# Substitutions in a minibinder against a Rap-GAP domain

The target is the Rap-GAP domain of the *Dictyostelium discoideum* PH and Rap-GAP domain-containing protein DDB_G0271806.

Target sequence: LLSFEERQTTSGFKFGMVYCRHGQVTDDEIFSNKQGSPEWDEFLSLIGDKIELVGWPHYSAGLDVKFNSTGTHSLYTDYHGNEVMFHVSTMLPFSTTDYQQIERKRQVGNDICVVIFNDGTLSYMPNTITSQFNHVIILVQYDKQNNGYKVSMACKDGVKSPFEPLSPNNLIKKSDIKDFILTKLINGELASLQAPVFASKITRTRESLLNYY

Starting binder, 92 residues: GFGPERELFEALAYLFEKGEFDPEEQFLAAQILEDIAEALYRFAVVDAPEHSPEEVEETKEFAREVLDVIEEIEEELGLAKQLGWTREDLDQ

Predicted starting complex, target first:
Amino acid sequence: LLSFEERQTTSGFKFGMVYCRHGQVTDDEIFSNKQGSPEWDEFLSLIGDKIELVGWPHYSAGLDVKFNSTGTHSLYTDYHGNEVMFHVSTMLPFSTTDYQQIERKRQVGNDICVVIFNDGTLSYMPNTITSQFNHVIILVQYDKQNNGYKVSMACKDGVKSPFEPLSPNNLIKKSDIKDFILTKLINGELASLQAPVFASKITRTRESLLNYY
Amino acid sequence: GFGPERELFEALAYLFEKGEFDPEEQFLAAQILEDIAEALYRFAVVDAPEHSPEEVEETKEFAREVLDVIEEIEEELGLAKQLGWTREDLDQ
Repeated sequence: LLSFEERQTTSGFKFGMVYCRHGQVTDDEIFSNKQGSPEWDEFLSLIGDKIELVGWPHYSAGLDVKFNSTGTHSLYTDYHGNEVMFHVSTMLPFSTTDYQQIERKRQVGNDICVVIFNDGTLSYMPNTITSQFNHVIILVQYDKQNNGYKVSMACKDGVKSPFEPLSPNNLIKKSDIKDFILTKLINGELASLQAPVFASKITRTRESLLNYY
Repeated sequence: GFGPERELFEALAYLFEKGEFDPEEQFLAAQILEDIAEALYRFAVVDAPEHSPEEVEETKEFAREVLDVIEEIEEELGLAKQLGWTREDLDQ
């Protein structure tokens, strides 16, 4: 079991952020978006700040801050003293020769928690665009009629889970979306790291090593 | 210092080296090790002037140990590099 004191030695969180255009159903389509919609851009601006990677002096989450090999910009926020850097699908390099966009998929697939954003009202099967390592998927759908976001979440619990609404009416106002999403992402990641079998192995081993002579 | 981080690192490294982690657990372990490595890097490289040269060098040695295990897990699982800095950055 990881203690709060052990987590205080780390200040950075990384999360995937994936744009899914209305009507897309495969991960090849989804990761091939060179840019998003105005709604996607607005959502990103509510979540964090667009920053230039070359010369970036803070938490980088594995993004290249010297040579633009992982894109020129990303999305960053300092949230309640926690540095948060996103791996944003539309900001990661687009390959003109790899139509499957393997490097984009790999970068997002390495994140414990991922947000999938959709412009429309269509439901998606998130298991078609997730890796075996994603533990929490938050689906955000723009609701034009109510000018807000419908948010649902699926958690890995040894098996795939259906998405569940995160609010009574499944609608989050634009003014609330940053706090809602970041709280769920951070809590989801911390809960994933406390998986009972994994955490108990670590605890028993630490105790064994501390008592060794 | 980094006593709690050292304890956690040693447990994770032991479990990994003994084959006690399945691939999902290796991935989670890598995430924790990356957090430790980032804290060590910030102490020994970013904030180096705030600390004694002896503390800085000890912390760099620890960071190298942590990075060794991260790299093994990354290779085994086929993961993209998780850190935004390299072993060479520790040697400046």

The binder's first helix lies along target Ile202, Thr205 and Arg206. Its second covers a hydrophobic patch of target Ile112, Phe133, Leu193 and Phe198, bordered by lysines, while its fourth reaches target Lys66.

All structures here are computed, so every effect on binding is a prediction rather than a measurement. Each trial modifies the working design, the best so far, and is compared with it.

## Trial 1

Binder Glu25, in helix 2, rests against target Phe198 and forms a salt bridge with target Lys201. What does Glu25→Leu do?

Prediction: The substitution is tolerated but not kept. Leucine touches both residues without the salt bridge, suggesting that nonpolar contact can stand in for the charge pair.

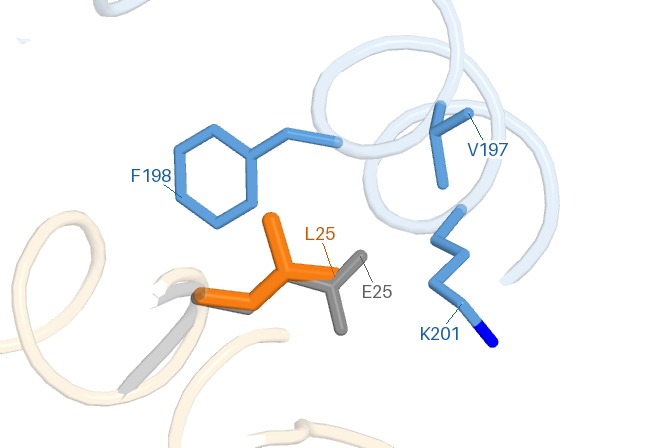
Glu25→Leu beside target Val197, Phe198 and Lys201, with the old side chain gray, the new orange and target residues blue. Throughout, dashed lines are the polar contacts of just the one model drawn; only those that persist from model to model count as bonds in the text.

## Trial 2

Binder Leu12, in helix 1, contacts target Ile202, and binder loop residue Leu79 contacts target Asn110 and Phe133. Binder Arg42 (helix 2) and Gly78 (loop) only graze the target. How do Leu12→Val, Arg42→Trp, Gly78→Tyr and Leu79→His fare together?

Prediction: The variant scores far below the working design and is dropped. It cannot be placed reliably on the target. Lost leucine packing or a strained loop might be responsible, but no single substitution can be blamed.

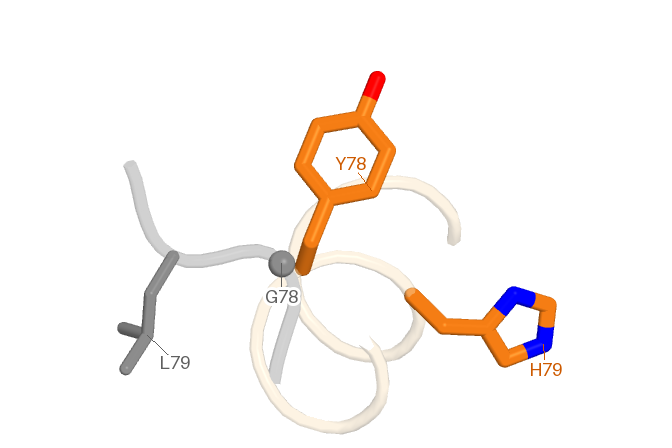
Leu79→His and Gly78→Tyr, with the old binder superimposed on the new pose.

## Trial 3

Binder Glu38, in helix 2, lies against target Tyr59. What follows from Glu38→Asp?

Prediction: The variant scores about level, and Glu38 stays. The shorter aspartate merely brushes target Thr10 and Tyr59, so the original contact seems to contribute little in this design.

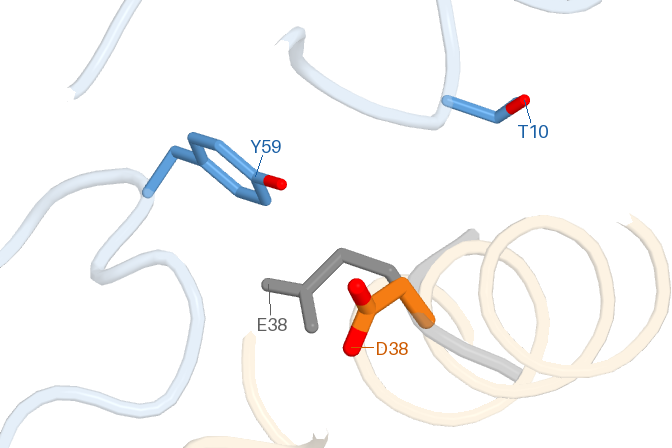
Glu38→Asp beside target Thr10 and Tyr59.

## Trial 4

Binder Gln31, in helix 2, hydrogen-bonds to target Lys14 and touches target Ile112. Binder Ala80 (loop) meets target Arg106, binder Asp89 (helix 4) pairs with target Lys66, and binder Lys18 (helix 1) has no consistent partner. What happens with Lys18→Glu, Gln31→Asn, Ala80→Gly and Asp89→Glu?

Prediction: The set is advantageous and enters the working design. Binder Asn31 keeps glutamine's contacts and adds a hydrogen bond to the backbone of target Asn110, a residue that also bonds to the backbone of binder Gly80. Binder Glu89 retains the salt bridge but sits near the like charge of target Asp64. Nearby, binder Glu34 pairs with target Lys14. The new hydrogen bonds plausibly help, although the four effects cannot be separated.

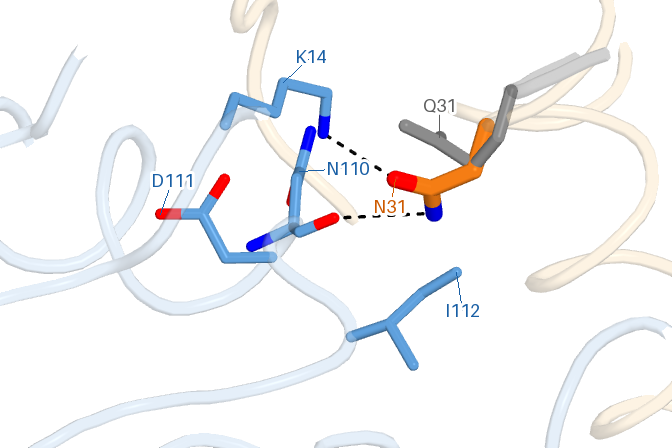
Gln31→Asn among target Lys14, Asn110, Asp111 and Ile112.

## Trial 5

Binder Asp35, in helix 2, forms a salt bridge with target Arg7 and lies beside target Thr10 and Glu189. How does Asp35→Asn compare?

Prediction: It is tolerated, leaving the working design unchanged. Asparagine hydrogen-bonds to target Ser11. Neutralizing the side chain removes an attraction and a repulsion, which may roughly cancel.

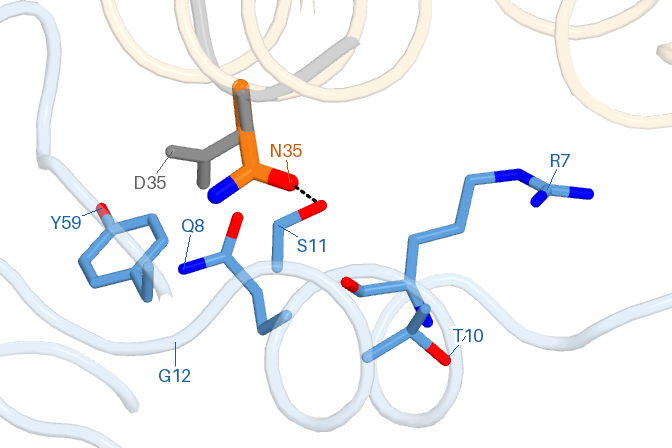
Asp35→Asn with target residues including Arg7, Thr10 and Ser11.

## Trial 6

Binder Asn31 links target Lys14 and the target Asn110 backbone through hydrogen bonds while touching target Ile112. What does Asn31→Ala do?

Prediction: The substitution is damaging, so Asn31 stays. Alanine still touches target Ile112 and bonds to target Lys14 through its backbone, but the bond to target Asn110 disappears. This polar spot probably rewards a side chain that can hydrogen-bond.

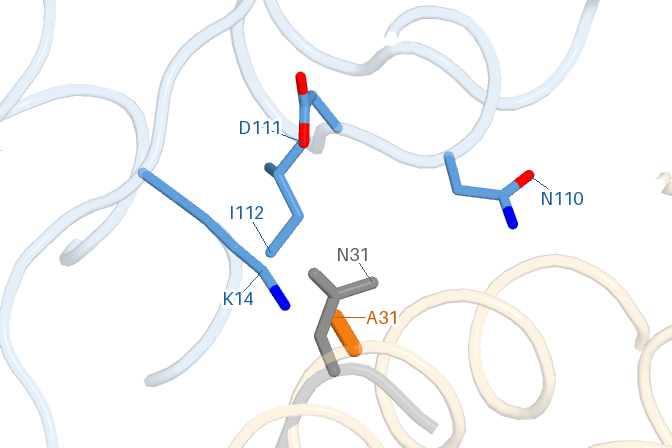
Asn31→Ala among target Lys14, Asn110, Asp111 and Ile112.

## Trial 7

Binder Phe21, in the loop after helix 1, leans on target Phe198 and Lys201. How does Phe21→Leu fare?

Prediction: It scores about the same and is not adopted. Leucine keeps the contact with target Phe198, suggesting that an aromatic ring is optional here.

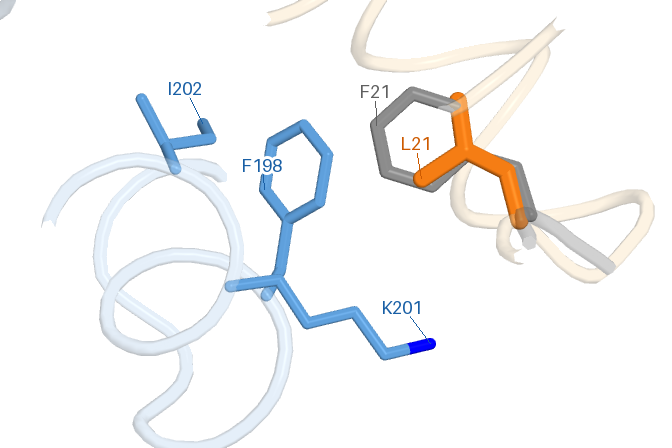
Phe21→Leu beside target Phe198, Lys201 and Ile202.

## Trial 8

The binder's C-terminal Gln92 grazes target Lys66. What is the effect of Gln92→Asp?

Prediction: The change is neutral, and Gln92 remains. Despite its complementary charge, aspartate finds no lasting partner, perhaps because the chain end is mobile.

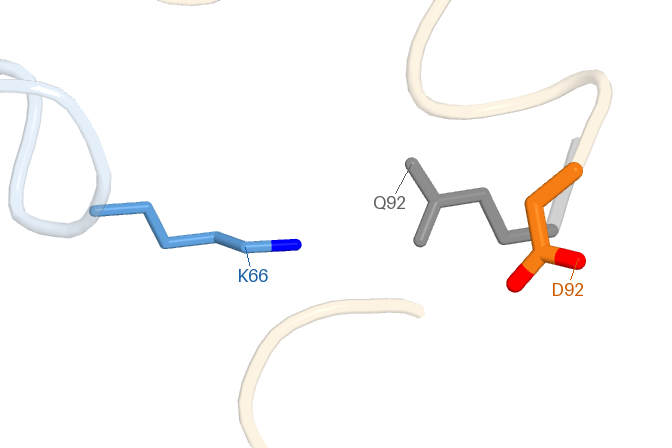
Gln92→Asp with target Lys66.

## Trial 9

Binder Glu34, in helix 2, forms a salt bridge with target Lys14. What follows from Glu34→Ala?

Prediction: The variant scores above the working design and replaces it. Alanine makes no persistent target contact, while binder Gln82 and the backbone of binder Lys81 gain hydrogen bonds to target Asn110. The local contacts do not explain the gain; alanine may stabilize the helix or let the loop settle.

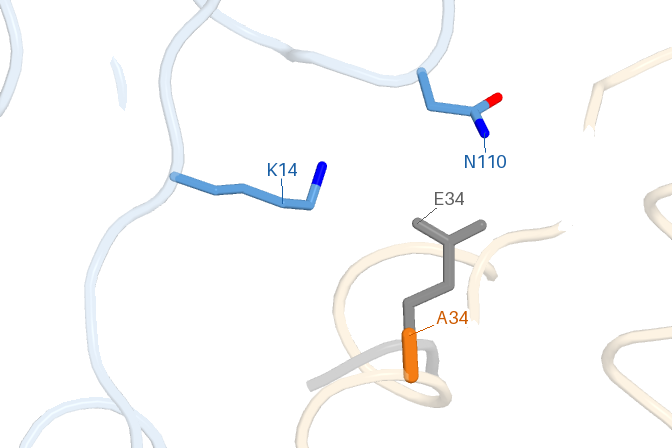
Glu34→Ala with target Lys14 and Asn110.

## Trial 10

Binder Glu89, in helix 4, pairs with the charge of target Lys66. How does Glu89→Ile compare?

Prediction: It is slightly advantageous and is carried forward. Isoleucine rests against the same lysine, and binder Glu38 gains a hydrogen bond to the target Gly62 backbone as some other bonds lapse. Packing along lysine's hydrocarbon stem may serve as well as an exposed salt bridge.

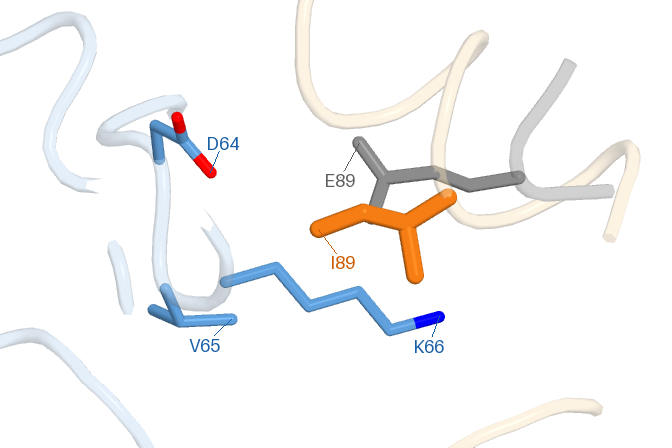
Glu89→Ile near target Asp64, Val65 and Lys66, with the old binder superimposed on the new pose.

## Trial 11

Binder Ala39, in helix 2, just reaches target Thr10. What does Ala39→Asn do?

Prediction: It scores slightly above the working design and is kept. Asparagine contacts target Ser11, binder Arg42 engages target His58, and binder Glu24 pairs with target Lys156. The larger polar side chain may help seat the helix against the target's loops.

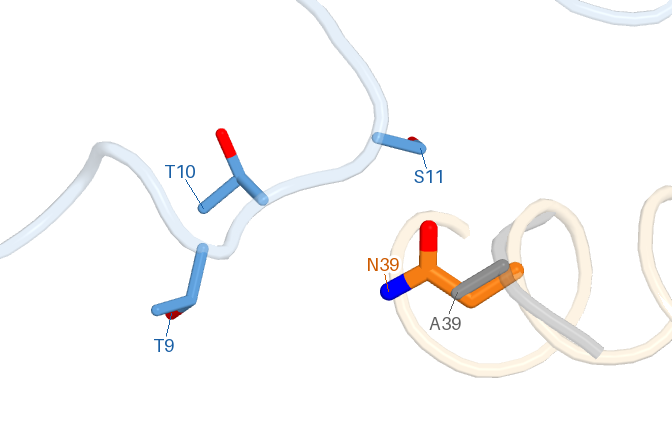
Ala39→Asn beside target Thr9, Thr10 and Ser11.

## Trial 12

Binder Leu15, in helix 1, nestles among target Lys201, Ile202 and Thr205. What happens with Leu15→Tyr?

Prediction: Tyrosine is tolerated but not retained. It gives up target Ile202 and hydrogen-bonds to target Arg204, apparently an even trade.

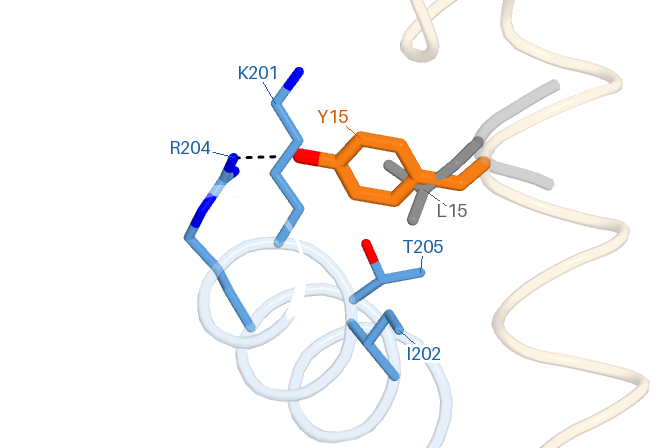
Leu15→Tyr among target Lys201, Ile202, Arg204 and Thr205.

## Trial 13

In helix 1, binder Pro4 skims target Arg206 and binder Tyr14 contacts target Thr205. Binder Glu38 engages target Tyr59 and Gly62, and binder Ile89 meets target Lys66. How do Pro4→Ala, Tyr14→His, Glu38→Asp and Ile89→Asp fare together?

Prediction: The combination is damaging and is discarded. Binder His14 keeps target Thr205, while binder Asp38 keeps target Gly62 but loses the tyrosine contact. Binder Ala4 and Asp89 only graze target Thr9 and Phe67, respectively. Reduced packing may contribute, though this trial isolates no cause.

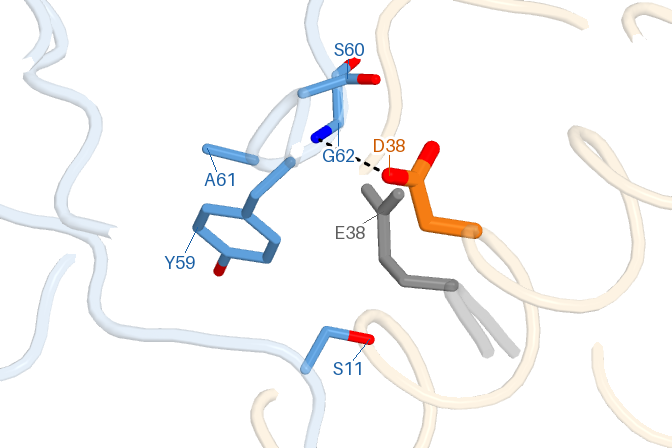
Glu38→Asp with target residues including Tyr59, Ser60 and Gly62.

## Trial 14

Binder Trp85, in helix 4, covers target Asp64, Ser69 and Thr70. What is the effect of Trp85→Asn?

Prediction: The two designs score about equally, so Trp85 stays. Asparagine touches target Asp64 and hydrogen-bonds to target Ser69, which may offset the lost bulk on this polar surface.

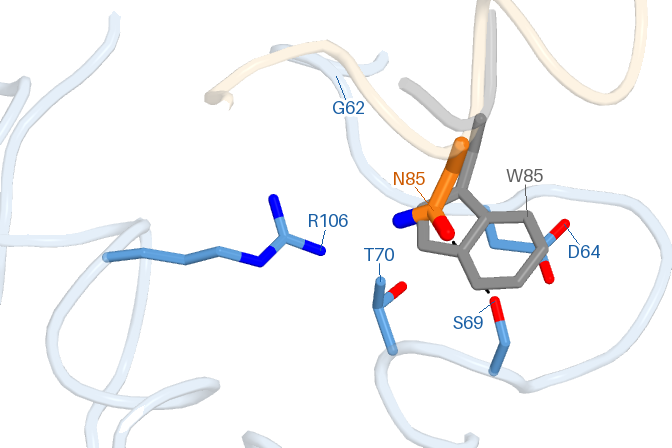
Trp85→Asn with target residues including Asp64, Ser69 and Thr70.

## Trial 15

Binder Glu38 now rests on target Tyr59 and hydrogen-bonds to the target Gly62 backbone. What does Glu38→Asp alone do?

Prediction: It scores below the working design and is rejected. Aspartate bonds to target Ser60 and Gly62 but leaves target Tyr59. Binder Asn39 and Arg42 also lose contacts with target Ser11, Pro57 and His58. Those contacts were not established in trial 3, which may explain why the same shortening is tolerated there.

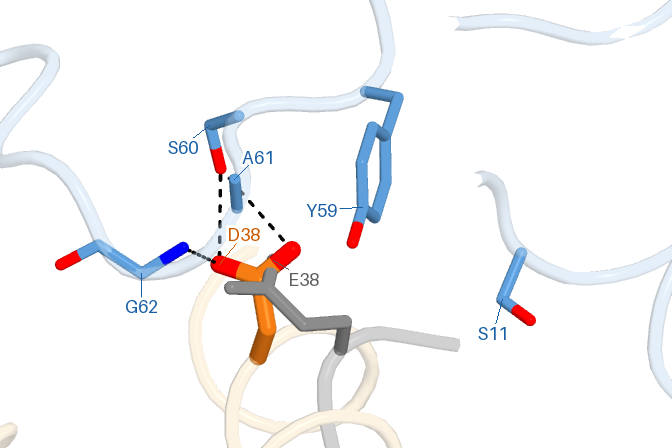
Glu38→Asp beside target Ser11, Tyr59, Ser60 and Gly62.

## What the predictions favor

The best design comes from trial 11 and carries Lys18→Glu, Gln31→Asn, Glu34→Ala, Ala39→Asn, Ala80→Gly and Asp89→Ile. It scores far above the start, with a confidently predicted interface.

Final sequence: GFGPERELFEALAYLFEEGEFDPEEQFLAANILADIAENLYRFAVVDAPEHSPEEVEETKEFAREVLDVIEEIEEELGLGKQLGWTREILDQ

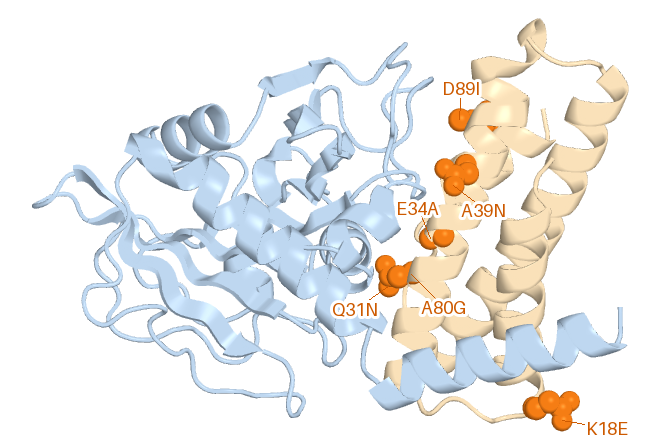
The final complex, with the target pale blue, the binder pale orange and side chains that differ from the start as orange spheres.

The modelled core places binder Phe27, Leu28, Ile32 and Leu79 on the target's hydrophobic patch, with binder Leu12 and Leu15 on target Ile202. Binder Glu7 and Glu24 add salt bridges to target Arg206 and Lys156. Most of these roles rest on contacts alone, without individual trials.

Around that core, the predictions favor a binder with hydrogen-bonding asparagine at 31, alanine over glutamate at 34 and glutamate's reach at 38. They lean slightly toward polar asparagine at 39 and nonpolar isoleucine at 89. Binder Gly80 supplies a backbone hydrogen bond, though its separate value is unknown. Binder positions 15, 21, 25, 35, 85 and 92 each accept the alternative tried.

The predictions argue against removing the binder's amide at 31, shortening 38 once its neighbors engage the target, or combining the substitutions tried at 12, 42, 78 and 79. They also caution against assuming that every salt bridge helps: those at binder positions 25, 34, 35 and 89 can each be given up without a predicted cost.